Interviewer: The target is a YtkA-like domain-containing protein from Roseobacteraceae: MILAAIVSLASSVSADACSGYGEPVVSELQGAPDAYVIVNDVPLSQPFSLRFTVCGEVPVTGIQVDAMMPAHQHGMNYDPSVTDLGLGVFDVHGMLFHMPGIWEVRFDITVGDLTFPYIHRITLR

The starting binder is a nanobody: QVQLQESGGGLVQAGGSLRLSCAASGSISSFIFMGWYRQAPGKQREFVAISFGGSSSEAGSVKGRFTISRDNAKNTVYLQMNSLEPEDTAVYYCNVWTPDDNYWGQGTQVTVSA

Predicted starting complex, target first:
């Protein structure tokens, strides 16, 4: 009795090395590096901070952060400041949401000649 | 809940060394960020160093003089400060980030005399 052995190539599922770094933030562009955000409690009309992390050893050369309310078509009154901590980690300070509602936070990450937009939605009550 | 306890600040002459410690208690994982910031009188708080996932990074202004390290068994982060300059005079704050929040120590004073 000859048993035919079916050789199955087991697909290894790579653990997401960045999955513990906060909430995933999605880019609409193909090839965008994985990114994550940690947001503190968001107070109405008071400054808050967030931390944005680009996963892997991606050579980020630029970052811009903005936020707007789509329903009201206006943004923050002042630009936040961004500190590059190295390791793909960025501190964003001086975020301020002056109205309750849905805010879209946009991160624009520059890698070489390419810019990748990321959107994170925050509902402020 | 994370609680932070800083130590190691003090007065030192220029060219000297200090080692800061920050012990974290509560639920700490090896994937959280631990780091140091400082604030000099009349200035904004600025980044000094971060430890994350077995790697470290120091701000350009202190690179080569300051080294961050971490003892996961003690949930403690260190800042070794060598070749201290008067411009390093500041309150140094420990900072820890978890997936949900961040925590600050109360600060430790470092004073570097000429």
């Amino acid at each position: 009795m000859i048993l035919a052995a079916i050789v199955s190539l087991a697909s290894s599922v790579s653990a997401d090395a960045c999955s513990g770094y906060g909430e995933p933030v999605v880019s609409e562009l193909q090839g965008a590096p994985d990114a994550y955000v940690i947001v503190n409690d968001v107070p109405l009309s008071q400054p808050f901070s967030l931390r944005f992390t680009v996963c892997g050893e991606v050579p980020v050369t630029g970052i811009q952060v903005d936020a707007m309310m789509p329903a009201h078509q206006h943004g923050m009154n002042y630009d936040p400041s961004v500190t590059d901590l190295g390791l793909g980690v960025f501190d964003v300070h001086g975020m301020l949401f002056h109205m309750p509602g849905i805010w879209e936070v946009r991160f624009d990450i520059t890698v070489g000649d390419l810019t990748f937009p990321y959107i994170h939605r925050i509902t402020l009550r | 809940q994370v609680q932070l306890q800083e130590s190691g600040g003090g007065l030192v002459q220029a060219g000297g060394s200090l080692r800061l410690s920050c012990a974290a208690s509560g639920s700490i994982s090896s994937f959280i960020f631990m780091g140091w910031y400082r604030q000099a009188p009349g200035k904004q708080r600025e980044f000094v160093a971060i430890s994350f996932g077995g790697s470290s990074s120091e701000a350009g202004s202190v690179k080569g003089r300051f080294t961050i390290s971490r003892d996961n068994a003690k949930n403690t982060v260190y800042l070794q400060m060598n070749s201290l300059e008067p411009e390093d005079t500041a309150v140094y704050y420990c900072n820890v980030w978890t997936p949900d929040d961040n925590y600050w120590g109360q600060g430790t004073q470092v004073t570097v005399s000429a």

Numbering is sequential along each chain. How does the design sit?

Designer: These structures and all effects on binding are computed, not measured. Phe33 in CDR1 rests on target Arg51 and Val89. Framework Tyr37 hydrogen-bonds to target Asp91, and Phe47 lies against target Leu85. In CDR2, Ile50, Phe52, Ser55 and Ser57 cover target Tyr21, Leu85 and Leu87. In CDR3, Trp97 meets target Ile38, Leu50 and Arg51, while Asn102 hydrogen-bonds to target Asn40.

Interviewer: Say whether Pro99Trp + Asp100Phe raises predicted binding.

Designer: It doesn't; it lowers it sharply, leaving no reliable pose. In CDR3, Pro99 only grazes target Gly20 and Ile38, and Asp100 has no steady partner. Two bulky aromatics may distort the loop.

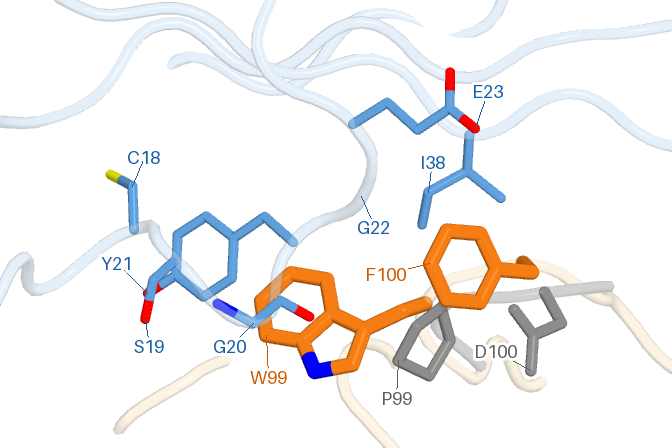
Pro99Trp + Asp100Phe overlaid on the earlier pose near target Gly20, Tyr21 and Ile38, with old side chains gray, new ones orange and target residues blue. These views use one predicted model apiece and draw its polar contacts as dashes; only those that persist from model to model count as bonds in the text.

Interviewer: Does Phe31Trp + Ile50Thr tend to improve or spoil binding?

Designer: It is predicted to spoil it badly, and the pose becomes uncertain. Phe31 in CDR1 has no regular contact, but Ile50 lies against target Leu85, which polar threonine may suit poorly. The starting design stays.

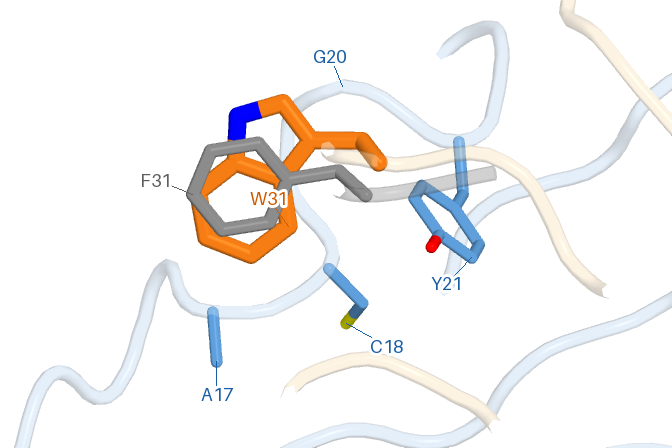
Phe31Trp near target Ala17, Gly20 and Tyr21.

Interviewer: How does Ser30Pro change affinity?

Designer: It probably raises it, making this candidate the incumbent. Neither residue steadily touches the target, so proline may act by stiffening CDR1. Elsewhere, Trp97 gains a hydrogen bond to target Asn40, while Phe33 leaves target Arg51.

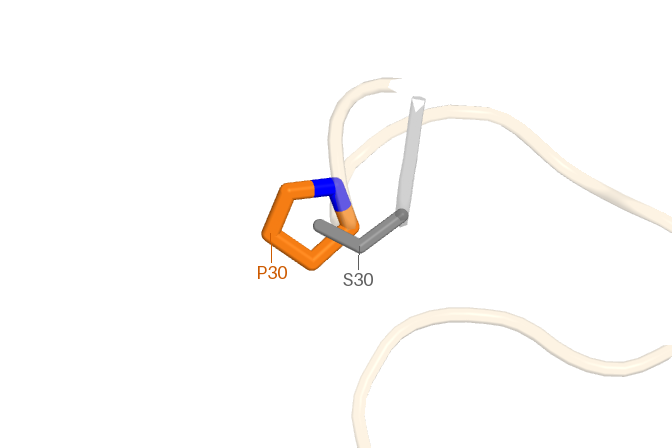
Ser30Pro, with no target residue close enough to draw.

Interviewer: Would you expect Ile50Thr + Trp97Gln to destabilise the complex?

Designer: Yes, likely severely; no dependable pose emerges. Ile50 covers target Leu85, and Trp97 spans target Ile38, Ser49, Leu50 and Arg51. Both replacements give up hydrophobic surface, so either could be responsible.

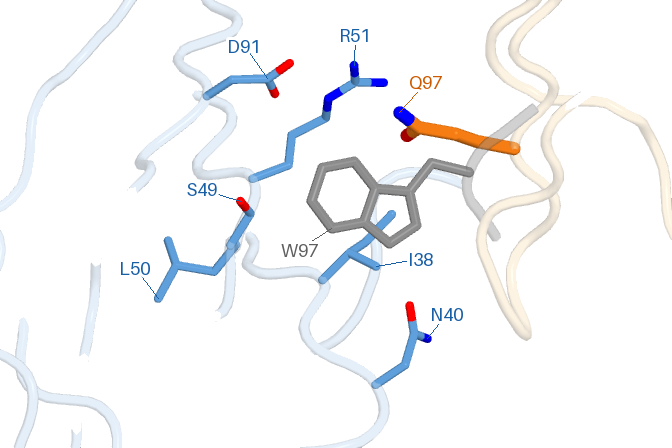
Trp97Gln overlaid on the earlier pose near target Ile38, Asn40 and Arg51.

Interviewer: True or false: with Ser57Ile + Pro99Glu, the binder no longer binds as well as the incumbent.

Designer: True, it is predicted to bind less well. Ile57 nestles against target Leu85, Gly86 and Leu87, but cannot make serine's hydrogen bond to the Leu85 backbone. Glu99 loses proline's backbone bond to target Asn40, and Trp97 loses its bond there too. Added packing from Phe33 and Phe52 apparently doesn't compensate.

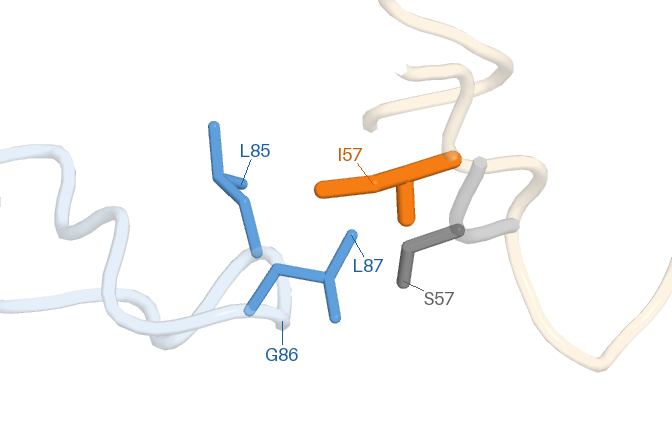
Ser57Ile beside target Leu85, Gly86 and Leu87.

Interviewer: Say whether Thr98Gln raises binding.

Designer: It doesn't; predicted binding drops steeply, with no trustworthy pose. Thr98 in CDR3 bonds to target Asn40 through its backbone. Glutamine has the same backbone atoms, so threonine's short, branched side chain may be shaping the loop.

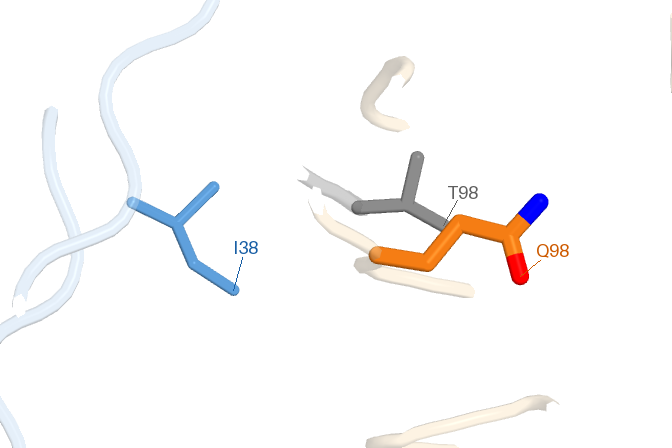
Thr98Gln near target Ile38.

Interviewer: Does Phe52Val + Ser55Arg tend to improve or spoil binding?

Designer: It is predicted to improve it greatly, and both swaps join the incumbent. Phe52 touches target Tyr21, whereas Val52 meets both Tyr21 and Leu87. Arg55 keeps serine's contact with target Leu87, and Phe33 gains target Ile38 and Arg51. A smaller residue beside a longer one may let CDR2 fit better, but their contributions can't be separated.

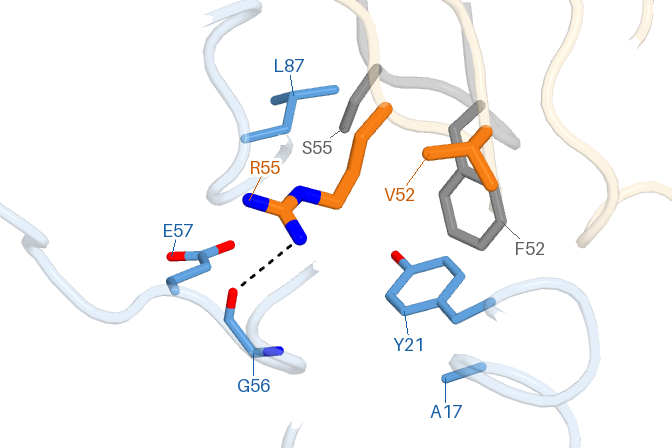
Phe52Val + Ser55Arg near target Tyr21, Glu57 and Leu87.

Interviewer: How does Thr98Asn + Asp100Ser change affinity?

Designer: It probably lowers it. Asn98 merely brushes target Ile38, without threonine's backbone bond to target Asn40, and Ser100 stays peripheral. Trp97 also loses target Asn40 and Ser49, suggesting that CDR3 shifts.

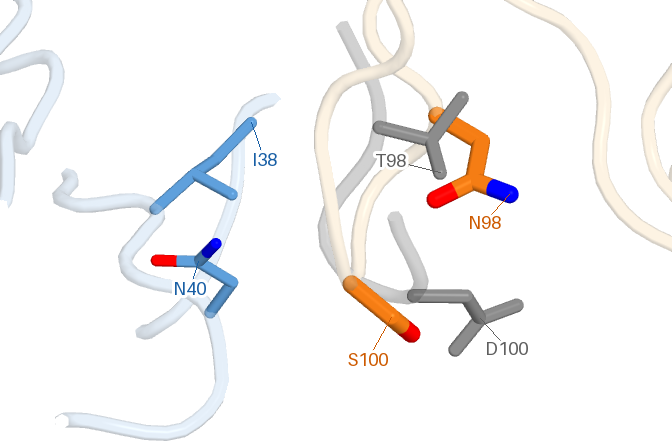
Thr98Asn + Asp100Ser near target Ile38 and Asn40.

Interviewer: Would you expect Ser56Met + Pro99Leu to destabilise the complex?

Designer: No, stability likely stays about the same, so the incumbent stands. Met56 in CDR2 skims target Leu87, as serine does. Positions 97 to 99 lose their bonds to target Asn40, but Asn102 gains one and Leu99 settles against target Ile38, plausibly an even trade.

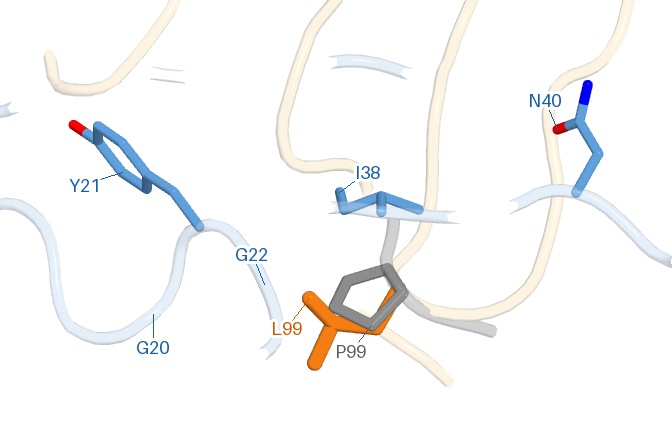
Pro99Leu near target Ile38 and Asn40.

Interviewer: True or false: with Arg55Val + Trp97His, the binder falls short of the incumbent.

Designer: True, it is predicted to bind far less well, and its placement is unresolved. The swaps shrink side chains at two patches at once: Arg55 on target Leu87, and Trp97 across target Ile38 and Ser49 to Arg51.

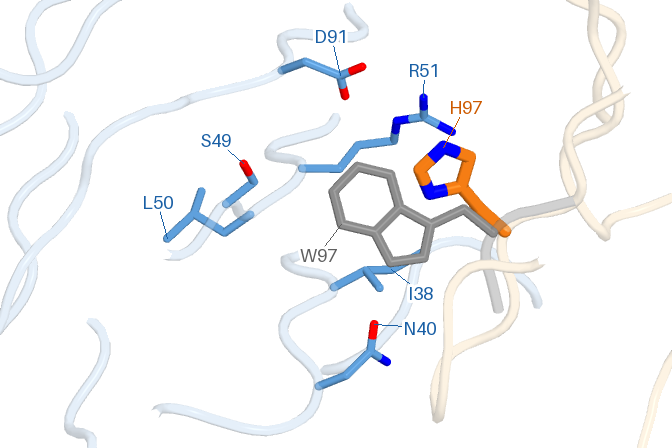
Trp97His overlaid on the earlier pose near target Ile38, Leu50 and Arg51.

Interviewer: Say whether Phe31His + Ser57Thr raises binding.

Designer: It doesn't; predicted binding is roughly flat, and neither swap is kept. His31 reaches target Ala17, and Ile32 gains target Gly20. Thr57 still touches target Gly86 and Leu87, but its bond to the Leu85 backbone goes, as does Ile50's contact with Leu85. Gains and losses may cancel.

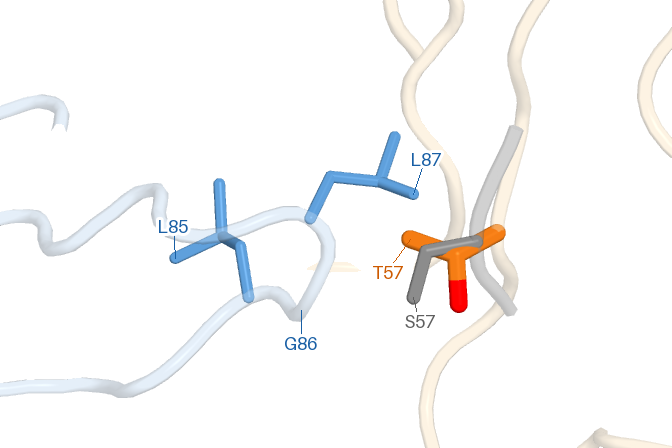
Ser57Thr beside target Leu85, Gly86 and Leu87.

Interviewer: Does Phe31Lys + Pro99Met tend to improve or spoil binding?

Designer: It seems to do neither in the prediction, so the incumbent stays. Lys31, like phenylalanine, finds no steady partner. Met99 exchanges the backbone bond to target Asn40 for contact with target Gly22 and Glu23, which its flexible chain can reach.

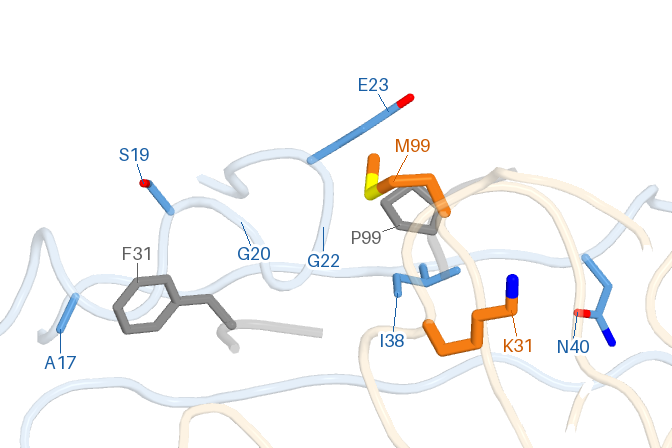
Phe31Lys + Pro99Met near target Ala17, Gly22, Glu23 and Asn40.

Interviewer: How does Val52Ile + Pro99Val change affinity?

Designer: It probably lowers it. Ile52, though larger, keeps target Tyr21 and loses Leu87. Positions 97 to 99 again release target Asn40, and Asn102 bonds there instead. Unlike leucine or methionine, Val99 makes only glancing contacts, perhaps too little to compensate.

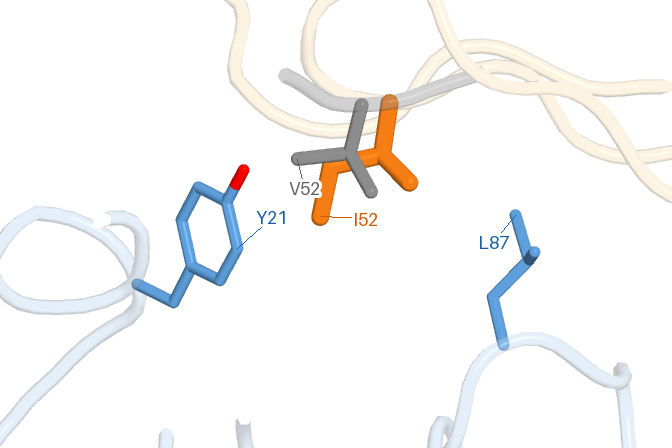
Val52Ile beside target Tyr21 and Leu87.

Interviewer: Would you expect Phe31Trp + Trp97His to destabilise the complex?

Designer: Yes, it is likely destabilised, although a pose survives. Trp31 picks up target Asp16 and Ala17. His97 keeps target Ile38, Arg51 and the Asn40 hydrogen bond, but misses Ser49 and Leu50. That suggests tryptophan's broad ring matters beyond its hydrogen bond.

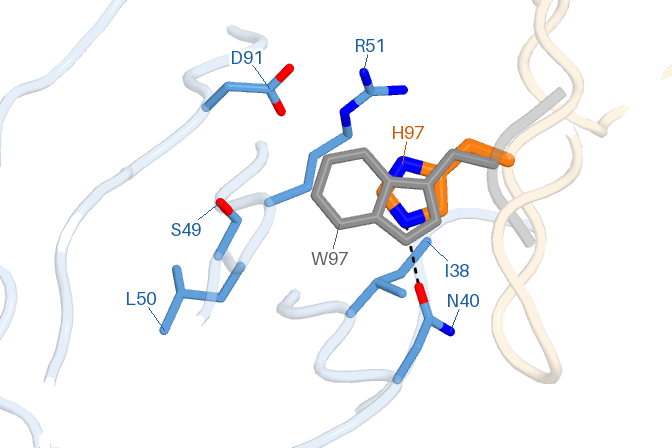
Trp97His near target Ile38, Asn40, Ser49, Leu50 and Arg51.

Interviewer: True or false: with Phe31Leu + Ser56Phe, the binder no longer matches the incumbent.

Designer: False; it is predicted to bind better, and becomes the incumbent. Leu31 has no steady contact, and Phe56 only skims target Leu87, like the residues they replace. Ile32 gains target Gly20, but that also happens in a candidate with flat predicted binding, so contacts don't explain this gain.

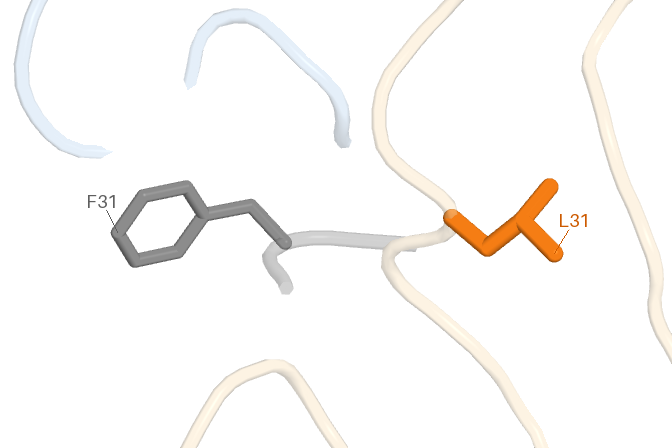
Phe31Leu, with the old binder overlaid on the new pose and no target residue close enough to draw.

Interviewer: Say whether Phe56Ser + Asp100Ser raises binding.

Designer: It doesn't; predicted binding falls. Both positions remain marginal, 56 by target Leu87 and 100 by target Asn40. Asp101 gains a bond to Asn40, but Phe33 loses target Thr53, and Trp97 loses target Asn40 and Ser49. Those Trp97 losses occur in the earlier Asp100Ser candidate too, so aspartate may help hold CDR3.

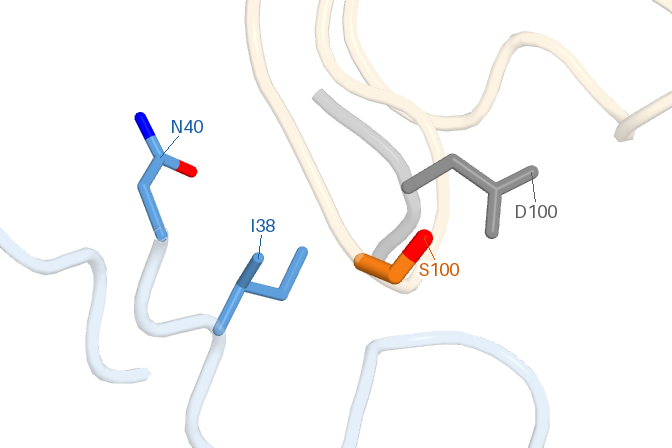
Asp100Ser near target Ile38 and Asn40.

Interviewer: Does Asp101Asn tend to improve or spoil binding?

Designer: Neither, by the prediction, and it isn't kept. Both residues just graze target Asn40, so this CDR3 charge seems dispensable.

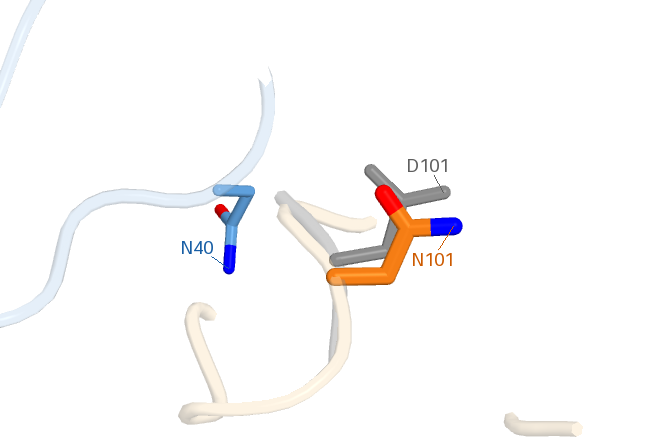
Asp101Asn near target Asn40.

Interviewer: How does Phe56Leu + Asn95Glu change affinity?

Designer: It probably lowers it. Leu56 still skims target Leu87. In CDR3, Asn95 hardly reaches target Arg51; Glu95 forms a salt bridge with it, but also approaches negatively charged target Asp91. Positions 97 to 99 all lose their bonds to target Asn40. Repulsion and loop displacement may outweigh the bridge.

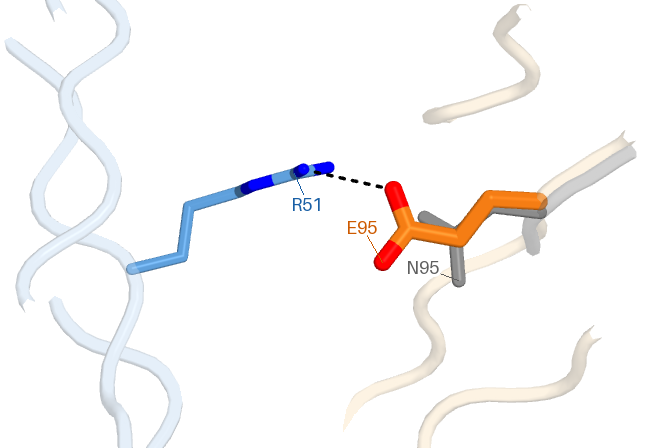
Asn95Glu beside target Arg51.

Interviewer: Which design comes out best overall?

Designer: The one carrying Ser30Pro + Phe31Leu + Phe52Val + Ser55Arg + Ser56Phe: QVQLQESGGGLVQAGGSLRLSCAASGSISPLIFMGWYRQAPGKQREFVAISVGGRFSEAGSVKGRFTISRDNAKNTVYLQMNSLEPEDTAVYYCNVWTPDDNYWGQGTQVTVSA

It is predicted to bind far better than the start, with a confidently modelled interface.

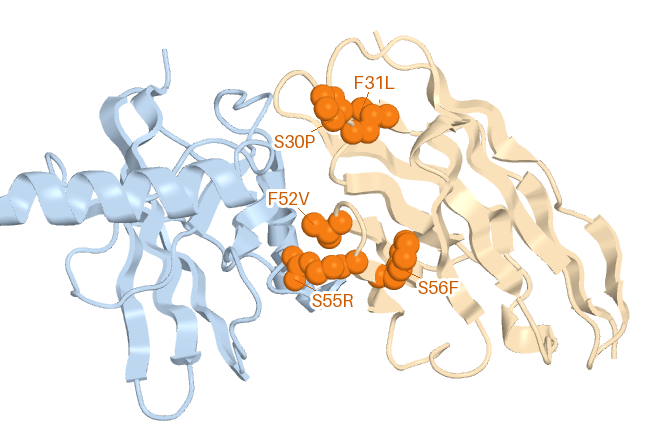
The whole final complex, target pale blue and binder pale orange, with side chains that differ from the start as orange spheres.

Interviewer: What does this target want from a binder?

Designer: The predictions favor hydrophobic cover on two patches, edged with hydrogen bonds. On one, Phe47 and Ile50 cover target Leu85, while compact Val52 and long Arg55 meet target Tyr21 and Leu87, with Arg55 hydrogen-bonding to Tyr21. Ser57's small hydroxyl side chain bonds to the target's Leu85 backbone.

On the other, the aromatics Phe33 and Trp97 cover target Ile38 and Arg51, and Tyr37 bonds to target Arg51 and Asp91. Trp97 and the backbones of Thr98 and Pro99 hold target Asn40. In CDR1, Ile32 meets target Gly20 and Tyr21, and Pro30 helps without touching. Leu31 and Phe56 are favored as a pair, for unclear reasons.

The predictions argue against replacing Thr98. With less certainty, since these swaps come in pairs, they also disfavor shrinking Trp97, making Ile50 polar, replacing Asp100, or putting an acid near target Asp91. Positions 31 and 101 have some latitude, and position 99 seems to tolerate leucine or methionine, which find replacement contacts.